The target is a CheW-like domain-containing protein from Priestia megaterium. The site considered here is a patch of helices, loops and a short stretch of strand, and the binder is a nanobody.

Target sequence: MMKILTFYINNKKYGVSIDNIITIEKNDRKITDIPKTNSIIRGVVNVRSRICPVIDLRMYLENEENELNEDKKLILFDINEKNGALLVDNTDNIMDVDTENIEEFESDRVKTKVVNQDNDVFVLIEINDFDDFLEH

Starting nanobody: EVQLVESGGGLVQAGGSLRLSCAASGFTVSNYPMTWYRQAPGKEREWVAAIFKSGKTRYADSVKGRFTISRDNSKNTVYLQMNSLKPEDTAVYYCNVELRRRSGRLVAYWGQGTQVTVSS

A model of the two together, with the target as the first chain:
Amino acid sequence: MMKILTFYINNKKYGVSIDNIITIEKNDRKITDIPKTNSIIRGVVNVRSRICPVIDLRMYLENEENELNEDKKLILFDINEKNGALLVDNTDNIMDVDTENIEEFESDRVKTKVVNQDNDVFVLIEINDFDDFLEH
Amino acid sequence: EVQLVESGGGLVQAGGSLRLSCAASGFTVSNYPMTWYRQAPGKEREWVAAIFKSGKTRYADSVKGRFTISRDNSKNTVYLQMNSLKPEDTAVYYCNVELRRRSGRLVAYWGQGTQVTVSS
């Protein structure tokens, strides 16, 4: 059993394990531009005296920039002593997912994990996939 | 196999224009963000412009109003129109795409680059 935070991007449902999630914040802070080294990084925000790179999950998933309005949410996370923030449209619920209900498939050499449980179908996002984009 | 081939560079006087091309194979350019970077001798590679899946574009402040990124999806090719060129635009220009690999990691692919030299 895994605890999964669900959220939306462009009216599509996704999930992420809560194991590395710190908190959820409104996107009501100015995102500071930085020199681009990777297409999914929209800039940085200062949250609780920490500089967090902002990962644009719409860019990562759909190859298109999300909008930076105040209705969006930032999912703050910590991996390997590095902080980051996922830019999403809105958050939904925390649910328990049986790992046997997670299916893996491959298309165009990309592996995707999908949760199919209790009439809920959504893509599972692996936070550890973003480790290389984070600063110490 | 993913390949990016830049062309159209050359020597031009300040105030002049050049059009760079990036011919792509192994993927469909209209499905991914396509980006131009440049690198001057002794400097780090600098982001210049991008065109996104929707056709929206973004530019570095140093080139806004002078450079235009575009694409021709029928030729699987991305362009960078460079007008009002300045000596500080002198660099090797690279096109770039980032594709998601098996583990979800993004892998960057680069062309060989095309030299742009702007004389005063």

Residues are numbered sequentially along each chain, not by an antibody scheme. All structures and outcomes here come from a predictive model, and real binding may differ.

## Glutamate at 101, tyrosine at 106

The starting nanobody has no reliable placement on the target, and so no contacts to read. What does R101E/L106Y do, reversing one CDR3 charge and adding an aromatic ring? It is predicted to be neutral. The placement stays uncertain, and the start remains the current lead.

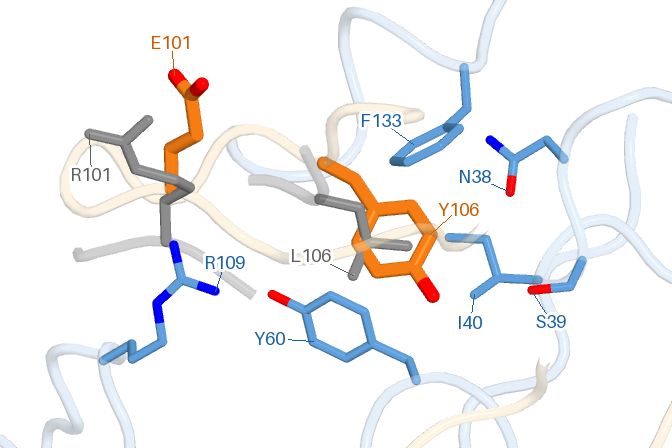
R101E/L106Y near target Y60, R109 and F133, with old side chains gray, new ones orange and target residues blue. Dashes in these pictures mark polar contacts in a single prediction; the description keeps to bonds found in a majority of the models.

## Methionine at 58, phenylalanine at 102

What if R58M/R102F turns two arginines, in CDR2 and CDR3, hydrophobic? This mutant is less likely to bind, by the model. Neither design docks convincingly, so contacts cannot say which mutation is responsible.

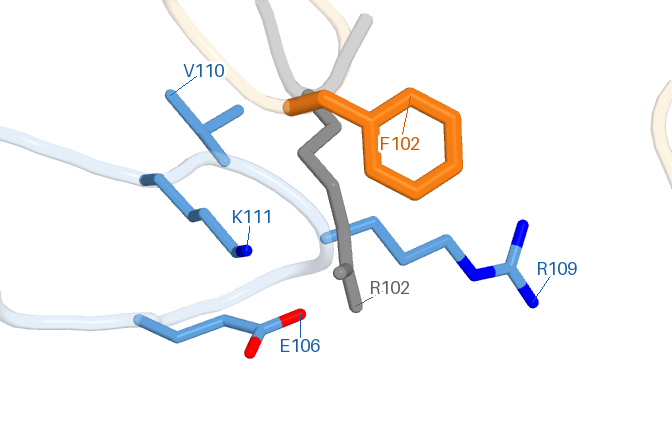
R102F beside target E106, R109, V110 and K111.

## Valine at 106

Does shortening the CDR3 leucine with L106V matter? The change is predicted to be neutral. There is still no dependable interface, and the leucine stays.

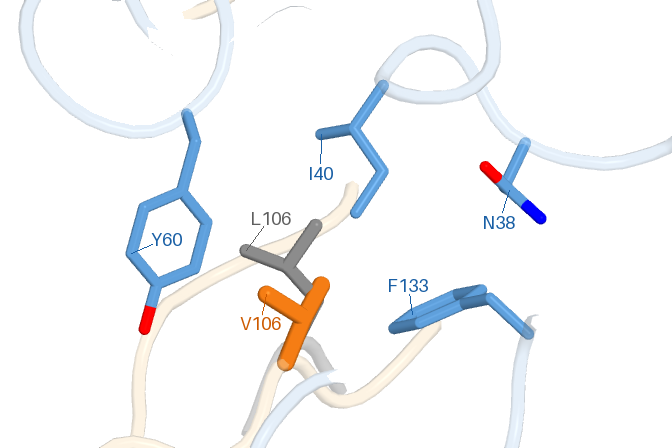
L106V near target I40, Y60 and F133.

## Glutamate at 101, proline at 106

How about R101E/L106P, again at CDR3 positions without defined contacts? The pair is predicted to be beneficial, and this mutant becomes the current lead. The nanobody now settles into place, with P106 against target Y60, F130 and F133, and E101 grazing target V110. Proline may both stiffen the loop and fit compactly among the aromatic rings. The earlier tyrosine mutant also carried E101, so glutamate alone does not ensure the gain.

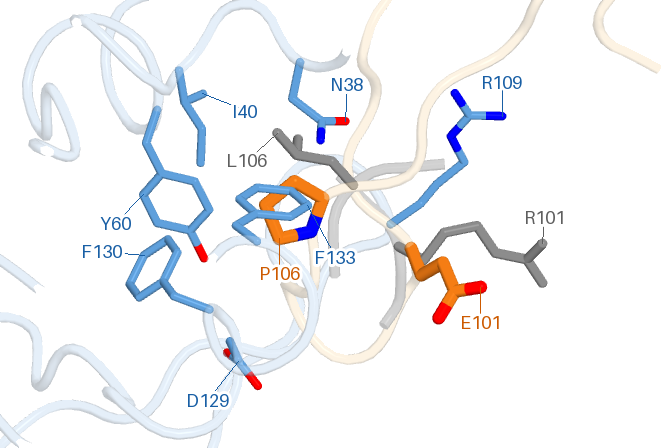
R101E/L106P with target Y60, R109, F130 and F133.

## Phenylalanine at 106

Binder P106 rests on target Y60, F130 and F133. Does P106F, offering an aromatic ring of its own, suit them? By the model, the mutant is less likely to bind. Its placement becomes uncertain, perhaps because the ring is too bulky or the loop loses proline's restraint.

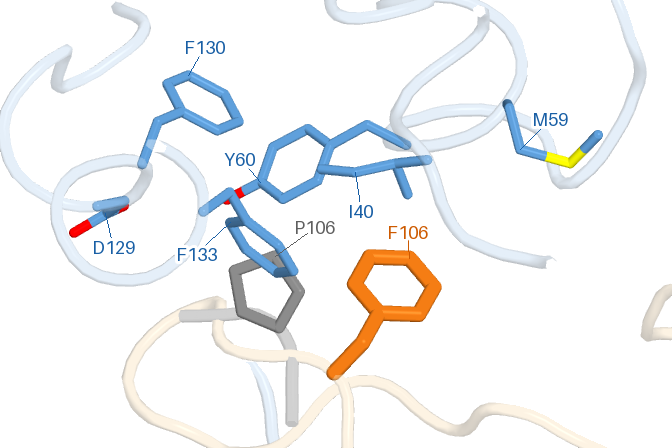
P106F near target Y60, F130 and F133.

## Leucine at 106

What happens on that same aromatic patch when P106L restores the original residue? The reversal is predicted to be deleterious. Leucine touches target I40, Y60 and F133 but not F130. Binder R102 gains a backbone hydrogen bond with target R109, while binder Y37 leaves target T37. Since leucine is hydrophobic too, proline's advantage probably lies in shape or rigidity.

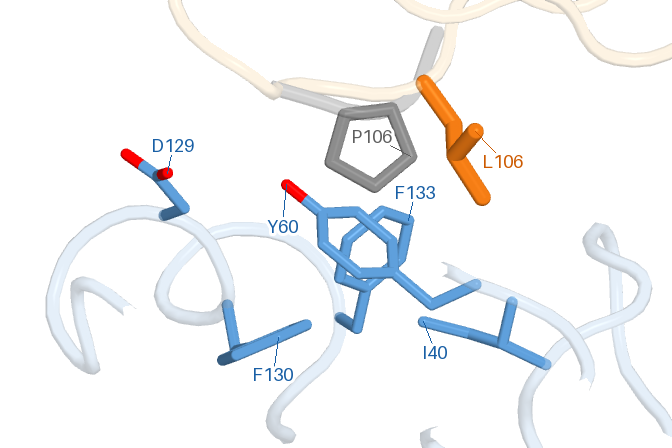
P106L with target I40, Y60, F130 and F133.

## Aspartate at 104

The backbone of G104, in CDR3, hydrogen-bonds to target Y60. What comes of adding a side chain with G104D? Binding becomes less likely, by the model. The aspartate lies against target D129, where the two negative charges probably repel. Binder Y32 and K53 also lose contact with target N63, as does binder Y37 with target T37.

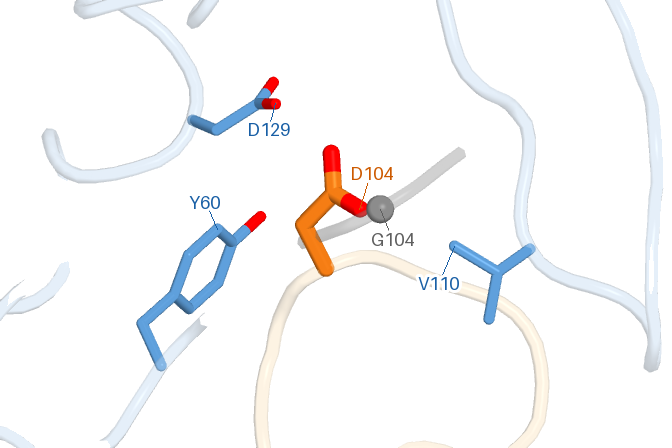
G104D beside target Y60, V110 and D129.

## Tryptophan at 52, asparagine at 58

In CDR2, F52 lies on target M59 and E65, while R58 forms a salt bridge with E65 but sits near the target's positive K36 and R42. How does F52W/R58N fare? It is predicted to be deleterious, and the nanobody no longer docks reliably. The larger ring or the lost salt bridge could be responsible, but the two cannot be separated.

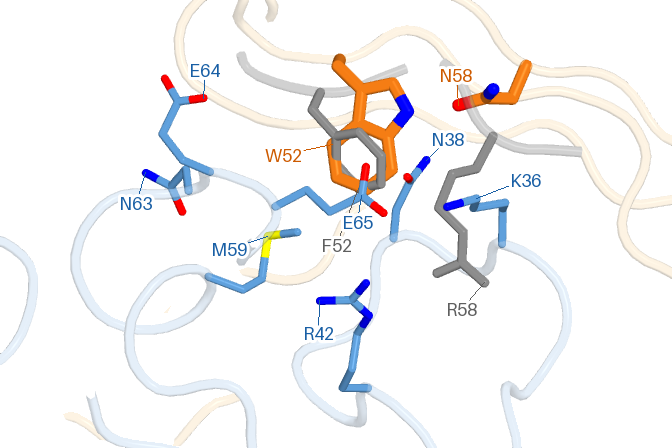
F52W/R58N with target K36, R42, M59 and E65.

## Isoleucine at 100

R100 in CDR3 leans on target Y60. Can R100I supply that contact with a purely hydrophobic side chain? The mutant is far less likely to bind, by the model, and has no clear placement. A short, branched residue may lack the reach of arginine, whose positive tip can also interact favorably with aromatic rings.

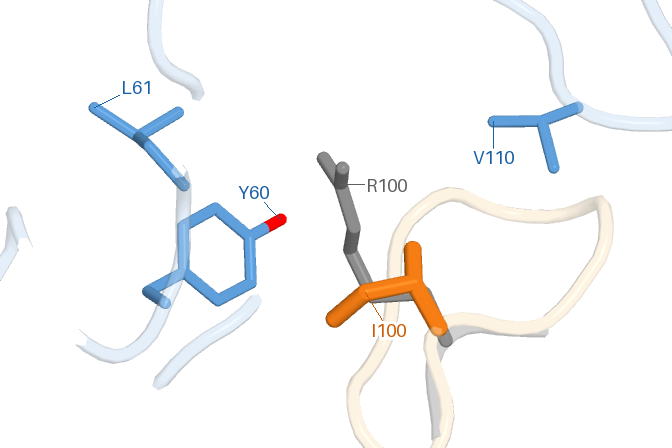
R100I near target Y60, L61 and V110.

## Isoleucine at 103

S103 in CDR3 only brushes target K111 and D129. What does the extra bulk of S103I bring? The mutation is predicted to be deleterious. Isoleucine makes only glancing contacts, while binder R102 loses its backbone bond with target K111, and binder R105 and Y37 stop packing against target D129 and T37, respectively. The branched side chain may displace the loop.

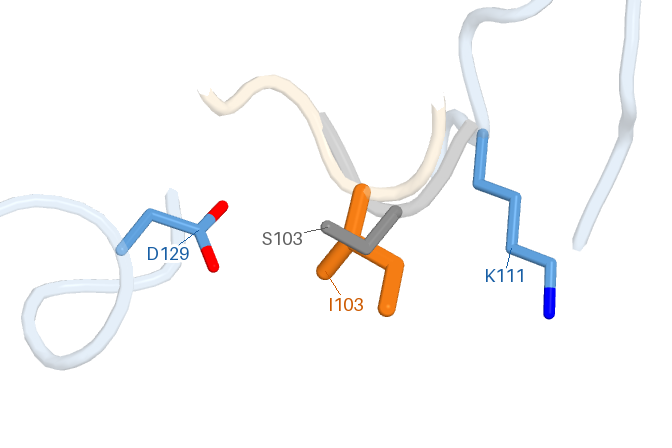
S103I beside target K111 and D129.

## Histidine at 105

R105 in CDR3 lies along target D129 and forms a salt bridge with target D132. Does R105H serve the same purpose? By the model, it makes binding less likely. Histidine keeps the D129 contact but loses the bridge, plausibly because it is shorter and mostly uncharged. Binder R102 also loses bonds to target E106 and K111, and binder Y32 leaves target N63.

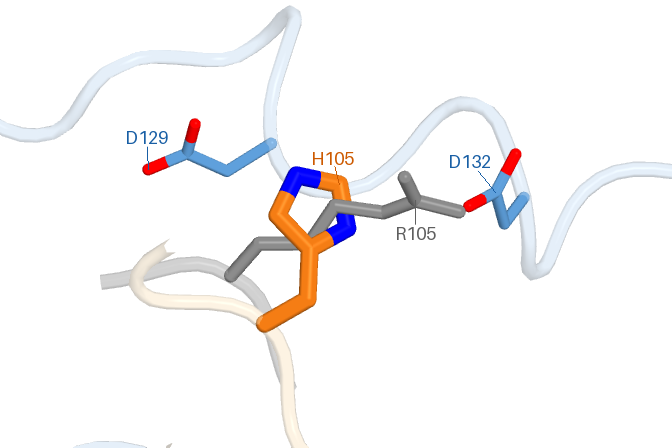
R105H with target D129 and D132.

## Isoleucine at 33

Over in CDR1, P33 sits against target M59 and N63. What follows from P33I? The mutation is predicted to be strongly beneficial and joins R101E/L106P in the current lead. Isoleucine keeps both contacts and adds a backbone hydrogen bond to N63. Proline has no backbone NH to donate, so replacing it may be what permits this bond. Binder F52 also reaches target E64, although binder Y37 parts from target T37.

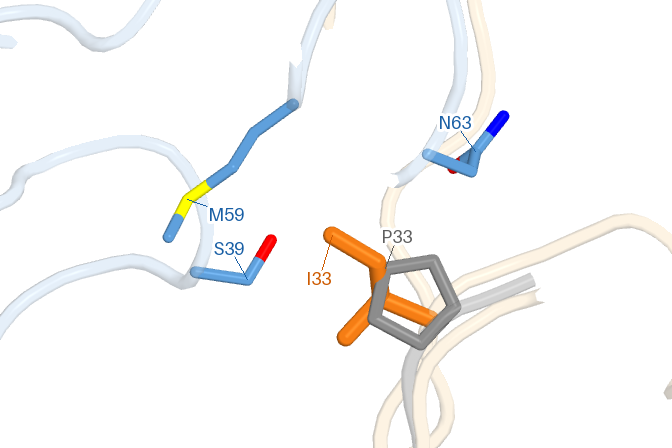
P33I near target S39, M59 and N63.

## Glycine at 101, phenylalanine at 106

In the current lead, E101 skims target V110, and P106 contacts target Y60, D129, F130 and F133. Where does E101G/P106F take it? This mutant is far less likely to bind, by the model, and cannot be placed with confidence. Phenylalanine was already unfavorable alone. Glycine may loosen the loop further, but its share is unknown.

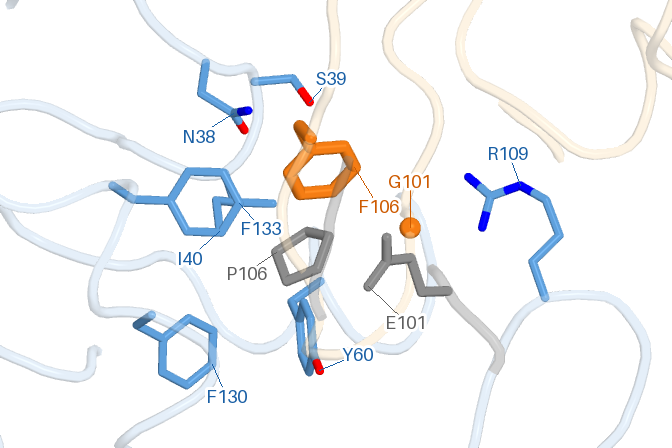
E101G/P106F with target Y60, R109, F130 and F133.

## Lysine at 100, tyrosine at 105

Binder R100 touches target Y60 and V110. Binder R105 contacts target D129, bridges to target D132 and hydrogen-bonds to the backbone of target N128. What is the effect of R100K/R105Y? The pair is predicted to be deleterious. Lysine keeps both contacts and adds a hydrogen bond to the Y60 backbone. Tyrosine touches both aspartates and hydrogen-bonds to D132, but lacks the salt bridge and the N128 bond. Those losses may outweigh the gains, though neither mutation is tested alone.

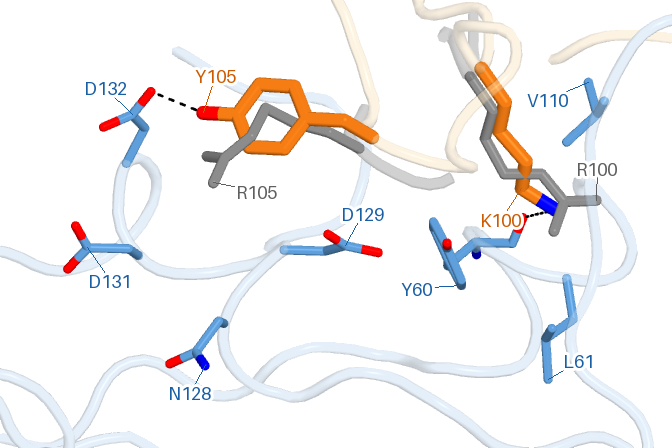
R100K/R105Y near target Y60, V110, N128, D129 and D132.

## Arginine at 103

Binder S103 lies just within reach of target K111 and D129, one positive and one negative. How does S103R do between them? It is predicted to be strongly deleterious. Arginine makes the same faint contacts and no salt bridge, so the contacts do not explain so large a drop.

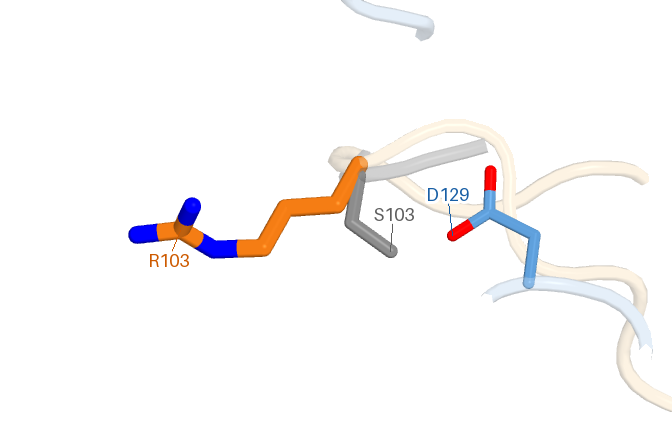
S103R beside target D129.

## Phenylalanine at 105

With binder R105 engaging target N128, D129 and D132, what does R105F change? Binding is far less likely, by the model. The ring keeps only the D129 contact, and binder E98 loses its hold on target S39, although binder E101 and R102 gain bonds to target R109. Every replacement tried at 105 loses the D132 salt bridge, suggesting that this acidic patch prefers a long, positive side chain.

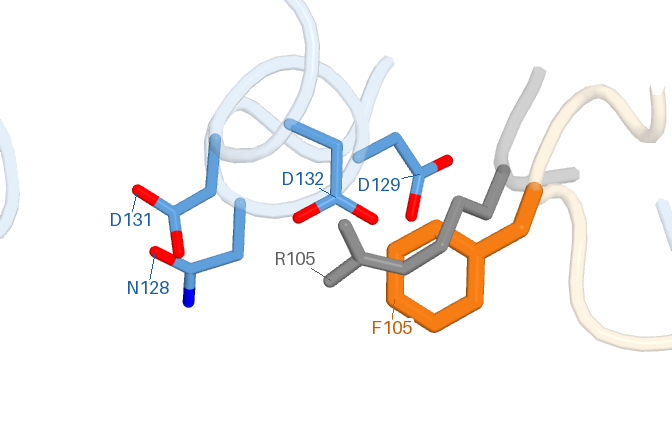
R105F with target N128, D129 and D132.

## Glycine at 102

R102 in CDR3 forms a salt bridge with target E106 and a backbone hydrogen bond with target K111, but it also lies against that lysine, close to its positive charge. What happens when R102G removes the side chain? The mutant is more likely to bind, by the model, and becomes the current lead. Glycine pairs its backbone with those of target R109 and K111. Nearby, binder E101 settles against target R109, binder R100 reaches target L61, and binder S103 hydrogen-bonds to target D129. Less repulsion and a freer backbone probably repay the lost salt bridge and the lost contacts with target N38 and F130.

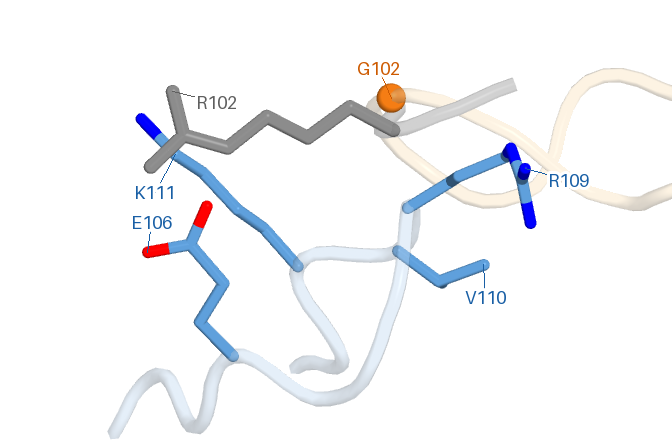
R102G beside target E106, R109, V110 and K111.

## What this target wants

The best design carries P33I/R101E/R102G/L106P. By the model, it is far more likely to bind than the start, and its interface is confidently placed.

Final sequence: EVQLVESGGGLVQAGGSLRLSCAASGFTVSNYIMTWYRQAPGKEREWVAAIFKSGKTRYADSVKGRFTISRDNSKNTVYLQMNSLKPEDTAVYYCNVELREGSGRPVAYWGQGTQVTVSS

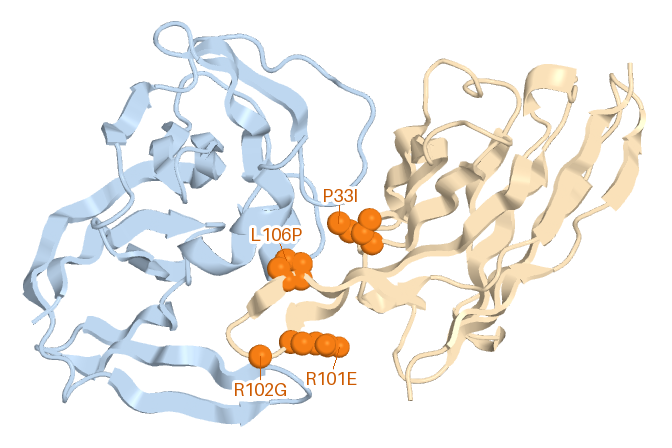
The whole final complex, with the target pale blue, the binder pale orange and side chains that differ from the start as orange spheres.

The predictions favor a CDR3 that meets three kinds of surface. Against target Y60 and F133, they favor a compact proline at binder position 106, with the long R100 also lying on Y60. Along target R109 to K111, they favor glycine at 102 for backbone pairing, beside an E101 that forms a salt bridge with R109. At the target's acidic D129 and D132, they favor small residues at 103 and 104, here serine and glycine, followed by arginine at 105.

CDR1 and CDR2 cover target M59 and N63 to E65. There the predictions favor isoleucine over proline at 33, with binder F52 supplying packing and binder R58 a salt bridge, though those two were only changed together.

The changes to avoid, by the model, are aromatic rings at 105 or 106, bulk at 103, a negative charge at 104 and a short, branched side chain at 100.